# Nanobody variants against ribosomal protein eS4

The target was small ribosomal subunit protein eS4 from Thermoprotei.

Target sequence: MVRRVKASLRHLRRSVAPPFWPIKRKEYTWTVKPSPGPHPLDNSIPLGIIVRDVLGYAQTMKEARRIISSGKIIVDGKPVKDYKFPVGLMDVIHVPAEDKYFRVIPDPARKLRLAEIKPDEAGLKIAQIRRKMTVSNGNLQFTLHDGRNILVKKDSDLYQKALSFKTYDALLITIPQQTLQTHIPLDKGTLAIVYEGRNVGFLGTIQSIQQVFKRARSLVELKSPEGEISRTILQYVLPVGTEKPLVTVKV

Starting nanobody, numbered sequentially rather than by an antibody scheme: AVQLQASGGGFVQPGGSLRLSCAASGFTDDNPALNWFRQAPGKEREFVSEISWSVGLTYYADSVKGRFTISRDNSKNTVYLQMNSLRAEDTATYYCAKSELFNGGDTGDYYWGQGTQVTVSS

A model of the two together, with the target as the first chain:
């Protein structure tokens, strides 16, 4: 079947949008198509939808677009003027006019939700290492789940410690500066939250990791403070601290 | 050059309180961590507490949780350890140490300061 040439490339059919987006499915044929950016379509919500449908600062997408294009919305410490910008896991949204900060966190009902946070944590973000590579001159580069790159130079005092960082470990960084604050390994005894699969939103301490050939598929057992047990695969687990989360990850 | 001067040690009765200070200078790292360790006679040096310089992340050994509080005053380049409900087993030489990153209780490379003696006895 041949697609119509005049179909808008700026929009996405509502029926193929991720089911967790907070939009009315039956009212319109089209919704916001996310721009390319730090988060993939299936793990993000366009900023325009957040402003209109989650935060309620606009009644229409046209109004939401005006708010965003004027620089009224800050994501990860930087003004974002693109209403199609994909906002995803652990992003921080600052609304200066309301003096409010929000973090995008895992949610069992909606996969992703916004949680209001205090200003004192708004300059911090936890992000998961998705790729580790040696680059020019032997320096280490870590690509995080939100697409940002962290470089550790071979002559840095951190280099020897950074050699031990593994894929799926988490880093606490400042935003927008992206200065490394600490490393949170994905290991036994680490507090972690599940962000994908059946147990999204489960917060617990890693009890065991049963490693298999494809490490990302390894079985991870978590125990909540209440004693509840959850089992999931390693690639769905975000380390967030040791005794308590280093930033807000659950409401 | 990094310089770490610990002070505030002394003699105290069980159940008492003491506040240690660590004056720090000469570091140029963006986000160092400051640590307290202690060593009793005949024992290995053990971790007590850690604080990150820039954002104030804290971590405590299990043996001191709820009794000790680490804090910092960046304007005075000083880290404090408030020790409450002291016990005889807290008797040790207490050392201030610096690492290049907050370790969260993991091992690392440290710059060591001079120790200060804490004695808890009736």
């Amino acid at each position: 079947m041949v697609r119509r040439v005049k179909a808008s490339l700026r929009h996405l059919r509502r029926s193929v949008a991720p089911p967790f987006w907070p939009i009315k499915r039956k009212e319109y044929t089209w919704t916001v198509k996310p721009s390319p950016g730090p988060h993939p379509l299936d793990n993000s919500i366009p900023l325009g939808i957040i402003v209109r449908d989650v935060l309620g600062y606009a009644q229409t997408m046209k109004e939401a677009r005006r708010i965003i294009s004027s620089g009224k919305i800050i994501v990860d410490g930087k003004p974002v003027k693109d209403y199609k910008f994909p906002v995803g896991l652990m992003d921080v949204i600052h609304v200066p006019a309301e003096d409010k900060y929000f973090r995008v966190i895992p949610d069992p009902a909606r996969k992703l939700r916004l949680a209001e946070i205090k200003p004192d944590e708004a300059g911090l973000k936890i992000a998961q290492i998705r790729r580790k590579m040696t680059v020019s001159n032997g320096n280490l580069q870590f690509t995080l789940h939100d697409g940002r790159n962290i470089l550790v130079k071979k002559d840095s005092d951190l280099y020897q410690k950074a050699l031990s960082f593994k894929t799926y470990d988490a880093l606490l960084i400042t935003i927008p500066q992206q200065t490394l604050q600490t490393h949170i390994p994905l290991d036994k005894g680490t507090l972690a939250i599940v962000y994908e699969g059946r147990n999204v939103g489960f917060l617990g301490t890693i009890q065991s990791i049963q490693q298999v050939f494809k490490r990302a598929r390894s079985l991870v057992e978590l125990k909540s403070p209440e004693g509840e047990i959850s089992r999931t695969i390693l690639q769905y687990v975000l380390p967030v601290g040791t005794e308590k989360p280093l930033v807000t990850v659950k409401v | 050059a990094v310089q770490l001067q610990a002070s505030g040690g002394g003699f105290v009765q069980p159940g008492g309180s003491l506040r240690l200070s660590c004056a720090a200078s000469g570091f140029t790292d963006d986000n160092p961590a400051l640590n307290w360790f202690r060593q009793a006679p005949g024992k290995e040096r053990e971790f007590v507490s850690e604080i990150s310089w820039s954002v104030g992340l804290t971590y405590y050994a299990d043996s001191v949780k709820g009794r000790f509080t680490i804090s910092r005053d960046n304007s005075k380049n000083t880290v404090y350890l408030q020790m409450n409900s002291l016990r005889a087993e807290d008797t040790a030489t207490y050392y201030c140490a610096k690492s290049e990153l907050f370790n969260g209780g993991d091992t690392g490379d440290y710059y060591w300061g001079q120790g200060t003696q804490v004695t808890v006895s009736s």

All structures and changes in binding described here were computed, not measured.

## CDR3 near target Lys161 and Thr182

G104N sharply impaired predicted binding relative to the starting design, which served as the initial parent sequence. Binder Gly104 had made no lasting contact with the target, and with asparagine there the complex could not be modelled reliably. The contacts did not explain the loss, though the loop may need a backbone shape that glycine adopts most easily.

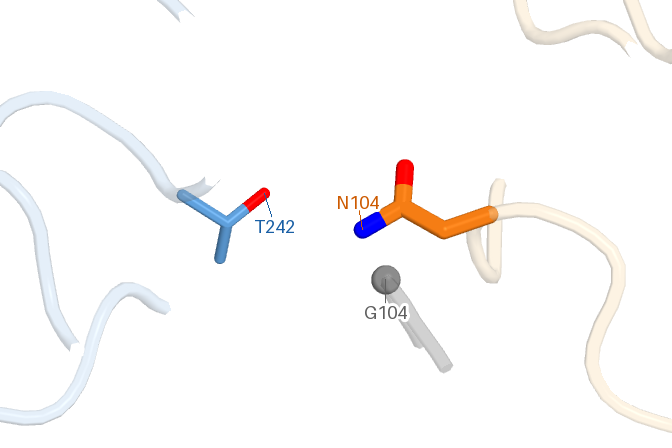
G104N is shown with target Thr242, with the old residue in gray, the new one in orange and the target's residues in blue. Throughout, dashed lines are the polar contacts of just the one model drawn; the text counts only contacts that most of the models share.

After F102S, the binder showed a large loss in predicted affinity relative to the parent sequence. Binder Phe102 had rested against target Thr182 and formed a backbone hydrogen bond with it, whereas the serine variant had no dependable placement. Serine offers the same backbone groups, so the missing ring was the more likely cause.

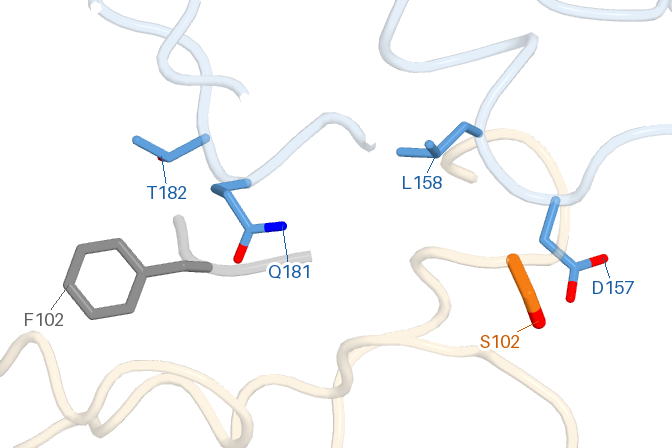
F102S is overlaid on the parent's pose beside target Asp157, Leu158, Gln181 and Thr182.

With N103W, the modelled association with the target improved greatly. Binder Asn103 had hydrogen-bonded to target Lys161, while tryptophan lay against Leu158, Lys161 and Phe165. Covering leucine, phenylalanine and the hydrocarbon stem of lysine with a broad ring probably outweighed the loss of both that bond and binder Leu101's contact with Lys161. This variant became the parent sequence.

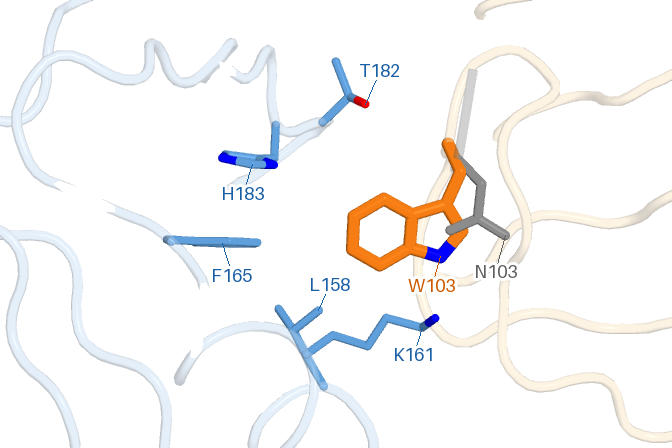
N103W is shown with target Leu158, Lys161, Phe165, Thr182 and His183.

G104N, now alongside Trp103, was predicted to be highly detrimental to binding. Where glycine had no steady partner, asparagine formed a hydrogen bond to target Thr242, but the binder shifted and its Asp29 no longer rested against target Asp157. The new bond apparently could not make up for the disturbed fit, and glycine was kept.

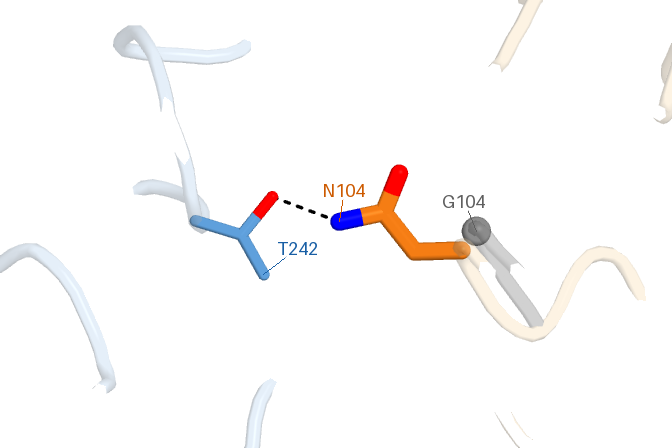
G104N is shown in the Trp103 background with target Thr242.

## CDR2 and CDR3 against the target's strands

L57K severely weakened predicted binding compared with the parent sequence. Binder Leu57 in CDR2 had made a hydrophobic contact with target Leu172, and the lysine variant yielded no trustworthy complex. A charged amine is costly to remove from water, which may explain why it suited this nonpolar spot so poorly.

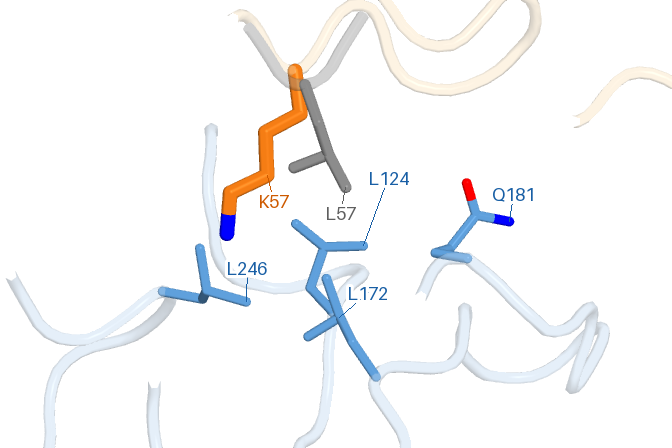
L57K is overlaid on the parent's pose near target Leu124, Leu172, Gln181 and Leu246.

After L101Y, computed affinity fell far below that of the parent sequence. Binder Leu101 had nestled among target Leu158, Leu180, Gln181 and Thr182, between a helix and a strand. With tyrosine the binder's position became uncertain, suggesting that this space could not accept a longer, rigid side chain with a polar tip.

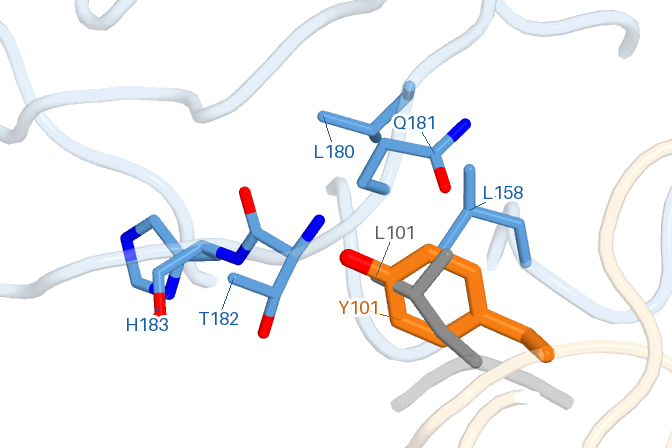
L101Y is shown among target Leu158, Leu180, Gln181, Thr182 and His183.

With F102T, the predicted association deteriorated badly. No convincing arrangement replaced the one in which binder Phe102 met target Thr182 through packing and a backbone hydrogen bond. Threonine, like serine earlier, is small and polar, so both results pointed to a need for bulk or hydrophobicity here.

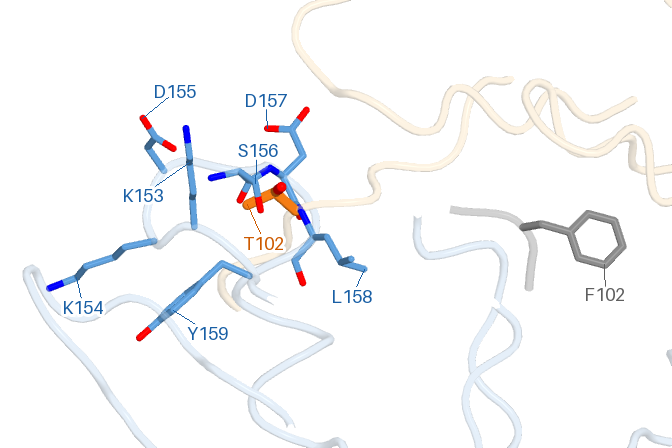
F102T is overlaid on the parent's pose with the target stretch from Lys153 to Tyr159.

## CDR1 and CDR2 near target Gln181 and Glu243

N31L was predicted to be very damaging to binding relative to the parent sequence. Binder Asn31 in CDR1 had hydrogen-bonded to target Gln181 and to the backbone of Leu180, and the variant could not be placed with confidence. Leucine is similar in size but has no side-chain donor or acceptor, so the amide was probably what mattered.

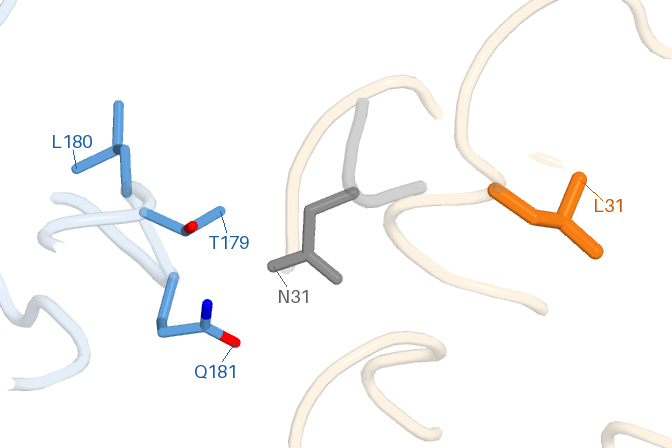
N31L is overlaid on the parent's pose beside target Thr179, Leu180 and Gln181.

S54V strongly impaired modelled binding. Binder Ser54 in CDR2 had only grazed target Gln181 in the parent sequence, yet valine left the binding mode unresolved. So light a contact did not account for the size of the loss, although a branched nonpolar side chain might crowd the glutamine or strain the loop.

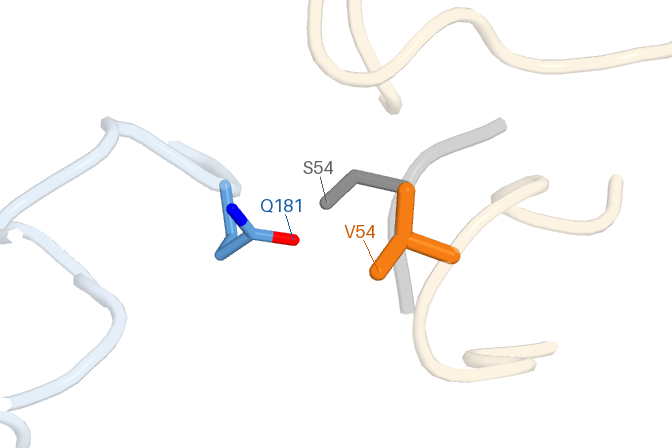
S54V is shown next to target Gln181.

After Y59R, the binder showed a steep drop in expected affinity. Binder Tyr59 had leaned on target Glu243 and hydrogen-bonded to it. Arginine could in principle pair with that glutamate, but no reliable complex emerged, which suggested that the tyrosine's shape counted for more than a complementary charge.

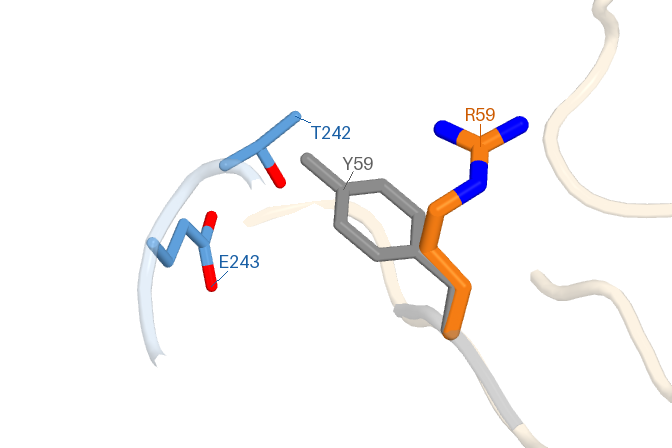
Y59R is overlaid on the parent's pose near target Thr242 and Glu243.

## CDR3 around target Lys161 and His183

With W103R, the modelled association deteriorated clearly, though not drastically. Binder Trp103's packing against target Leu158, Lys161 and Phe165 gave way to a positive charge close to Lys161. Lost nonpolar contact and charge repulsion probably both contributed.

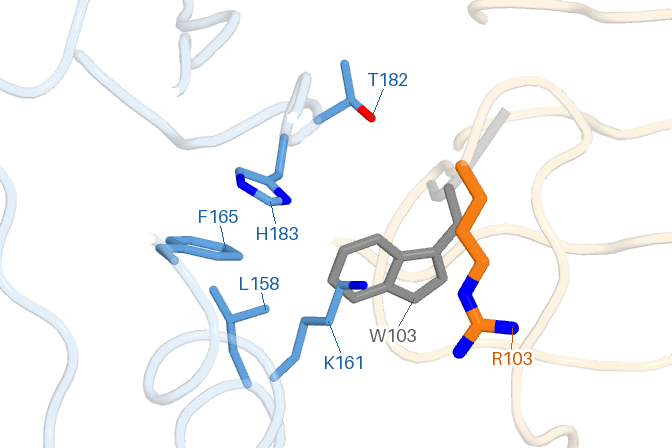
W103R is shown with target Leu158, Lys161, Phe165, Thr182 and His183.

W103Q was computed to be severely detrimental relative to the parent sequence. Glutamine removed the ring that had covered the same target patch, and the binder found no well-defined position. Because a neutral replacement also fared badly, the aromatic surface appeared to matter in its own right, and Trp103 stayed.

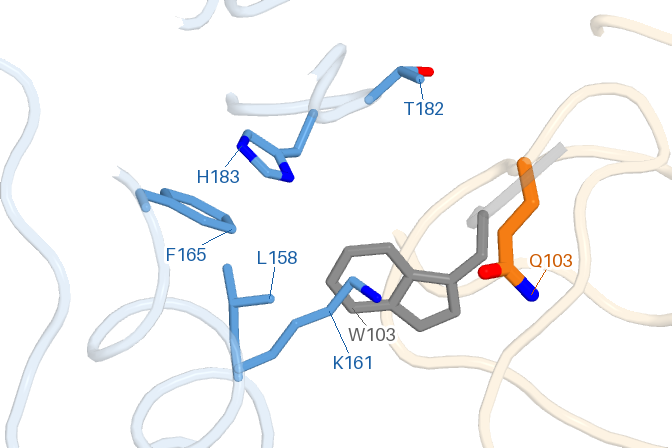
W103Q is shown with target Leu158, Lys161, Phe165, Thr182 and His183.

G108D greatly reduced predicted binding. Binder Gly108 had just brushed target Lys161, and despite the chance of pairing opposite charges, the aspartate variant gave no credible bound structure. The contacts left the cause open, but this position may need glycine's small size or flexibility.

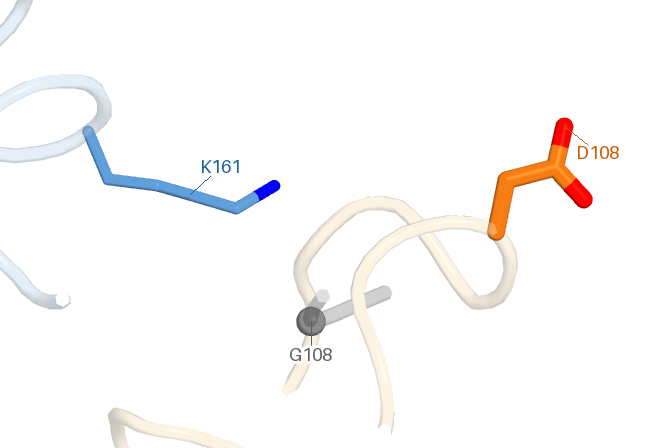
G108D is overlaid on the parent's pose beside target Lys161.

After D106R, the binder showed a large gain in predicted affinity over the parent sequence. Binder Asp106 had lacked a consistent partner, whereas arginine hydrogen-bonded to both the backbone and the side chain of target His183 and lay against Pro185. Its length and hydrogen-bond donors probably let it use a surface that aspartate could not reach. The mutation was carried forward.

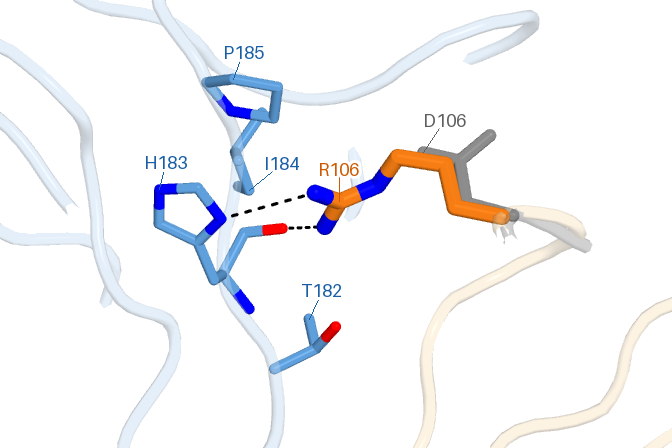
D106R is shown with target Thr182, His183, Ile184 and Pro185.

## The interface as a whole

The best variant was N103W+D106R, which had a confidently modelled interface and was predicted to bind far better than the starting design.

Its sequence: AVQLQASGGGFVQPGGSLRLSCAASGFTDDNPALNWFRQAPGKEREFVSEISWSVGLTYYADSVKGRFTISRDNSKNTVYLQMNSLRAEDTATYYCAKSELFWGGRTGDYYWGQGTQVTVSS

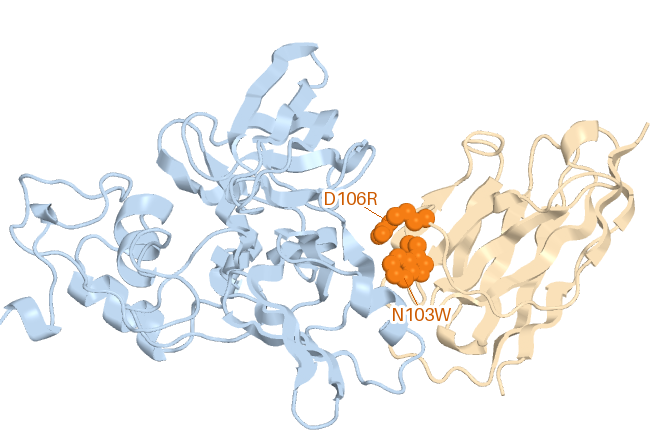
The whole N103W+D106R complex is shown with the target in pale blue, the binder in pale orange and the mutated side chains as orange spheres.

The predictions favored a binder whose CDR3 spanned the target's helix at Leu158 and Lys161 and its strand from Gln181 to His183. That meant a large aromatic side chain at binder position 103 and a long hydrogen-bond donor, arginine, at 106. Leucine was preferred at 101 and phenylalanine at 102, although Phe102 retained only its backbone hydrogen bond in the best variant, so its ring may act partly by supporting the loop.

Outside CDR3, the models favored an amide at binder position 31 for target Leu180 and Gln181, and a nonpolar side chain at 57 for target Leu172. Binder Ser54 and Tyr59 were worth keeping, even though neither was among the best variant's steady contacts. Binder Val55 lay against target Leu124 and Gln181, and binder Lys65 and Lys98 formed salt bridges with target Glu243 and Asp157, respectively, but no variant tested these positions.

The predictions argued against small polar residues at binder position 102, arginine or glutamine at 103, tyrosine's bulk at 101, a positive charge at 57 or 59, and nonpolar replacements at 31 or 54. They also favored leaving Gly104 and Gly108 alone, however little either touched the target.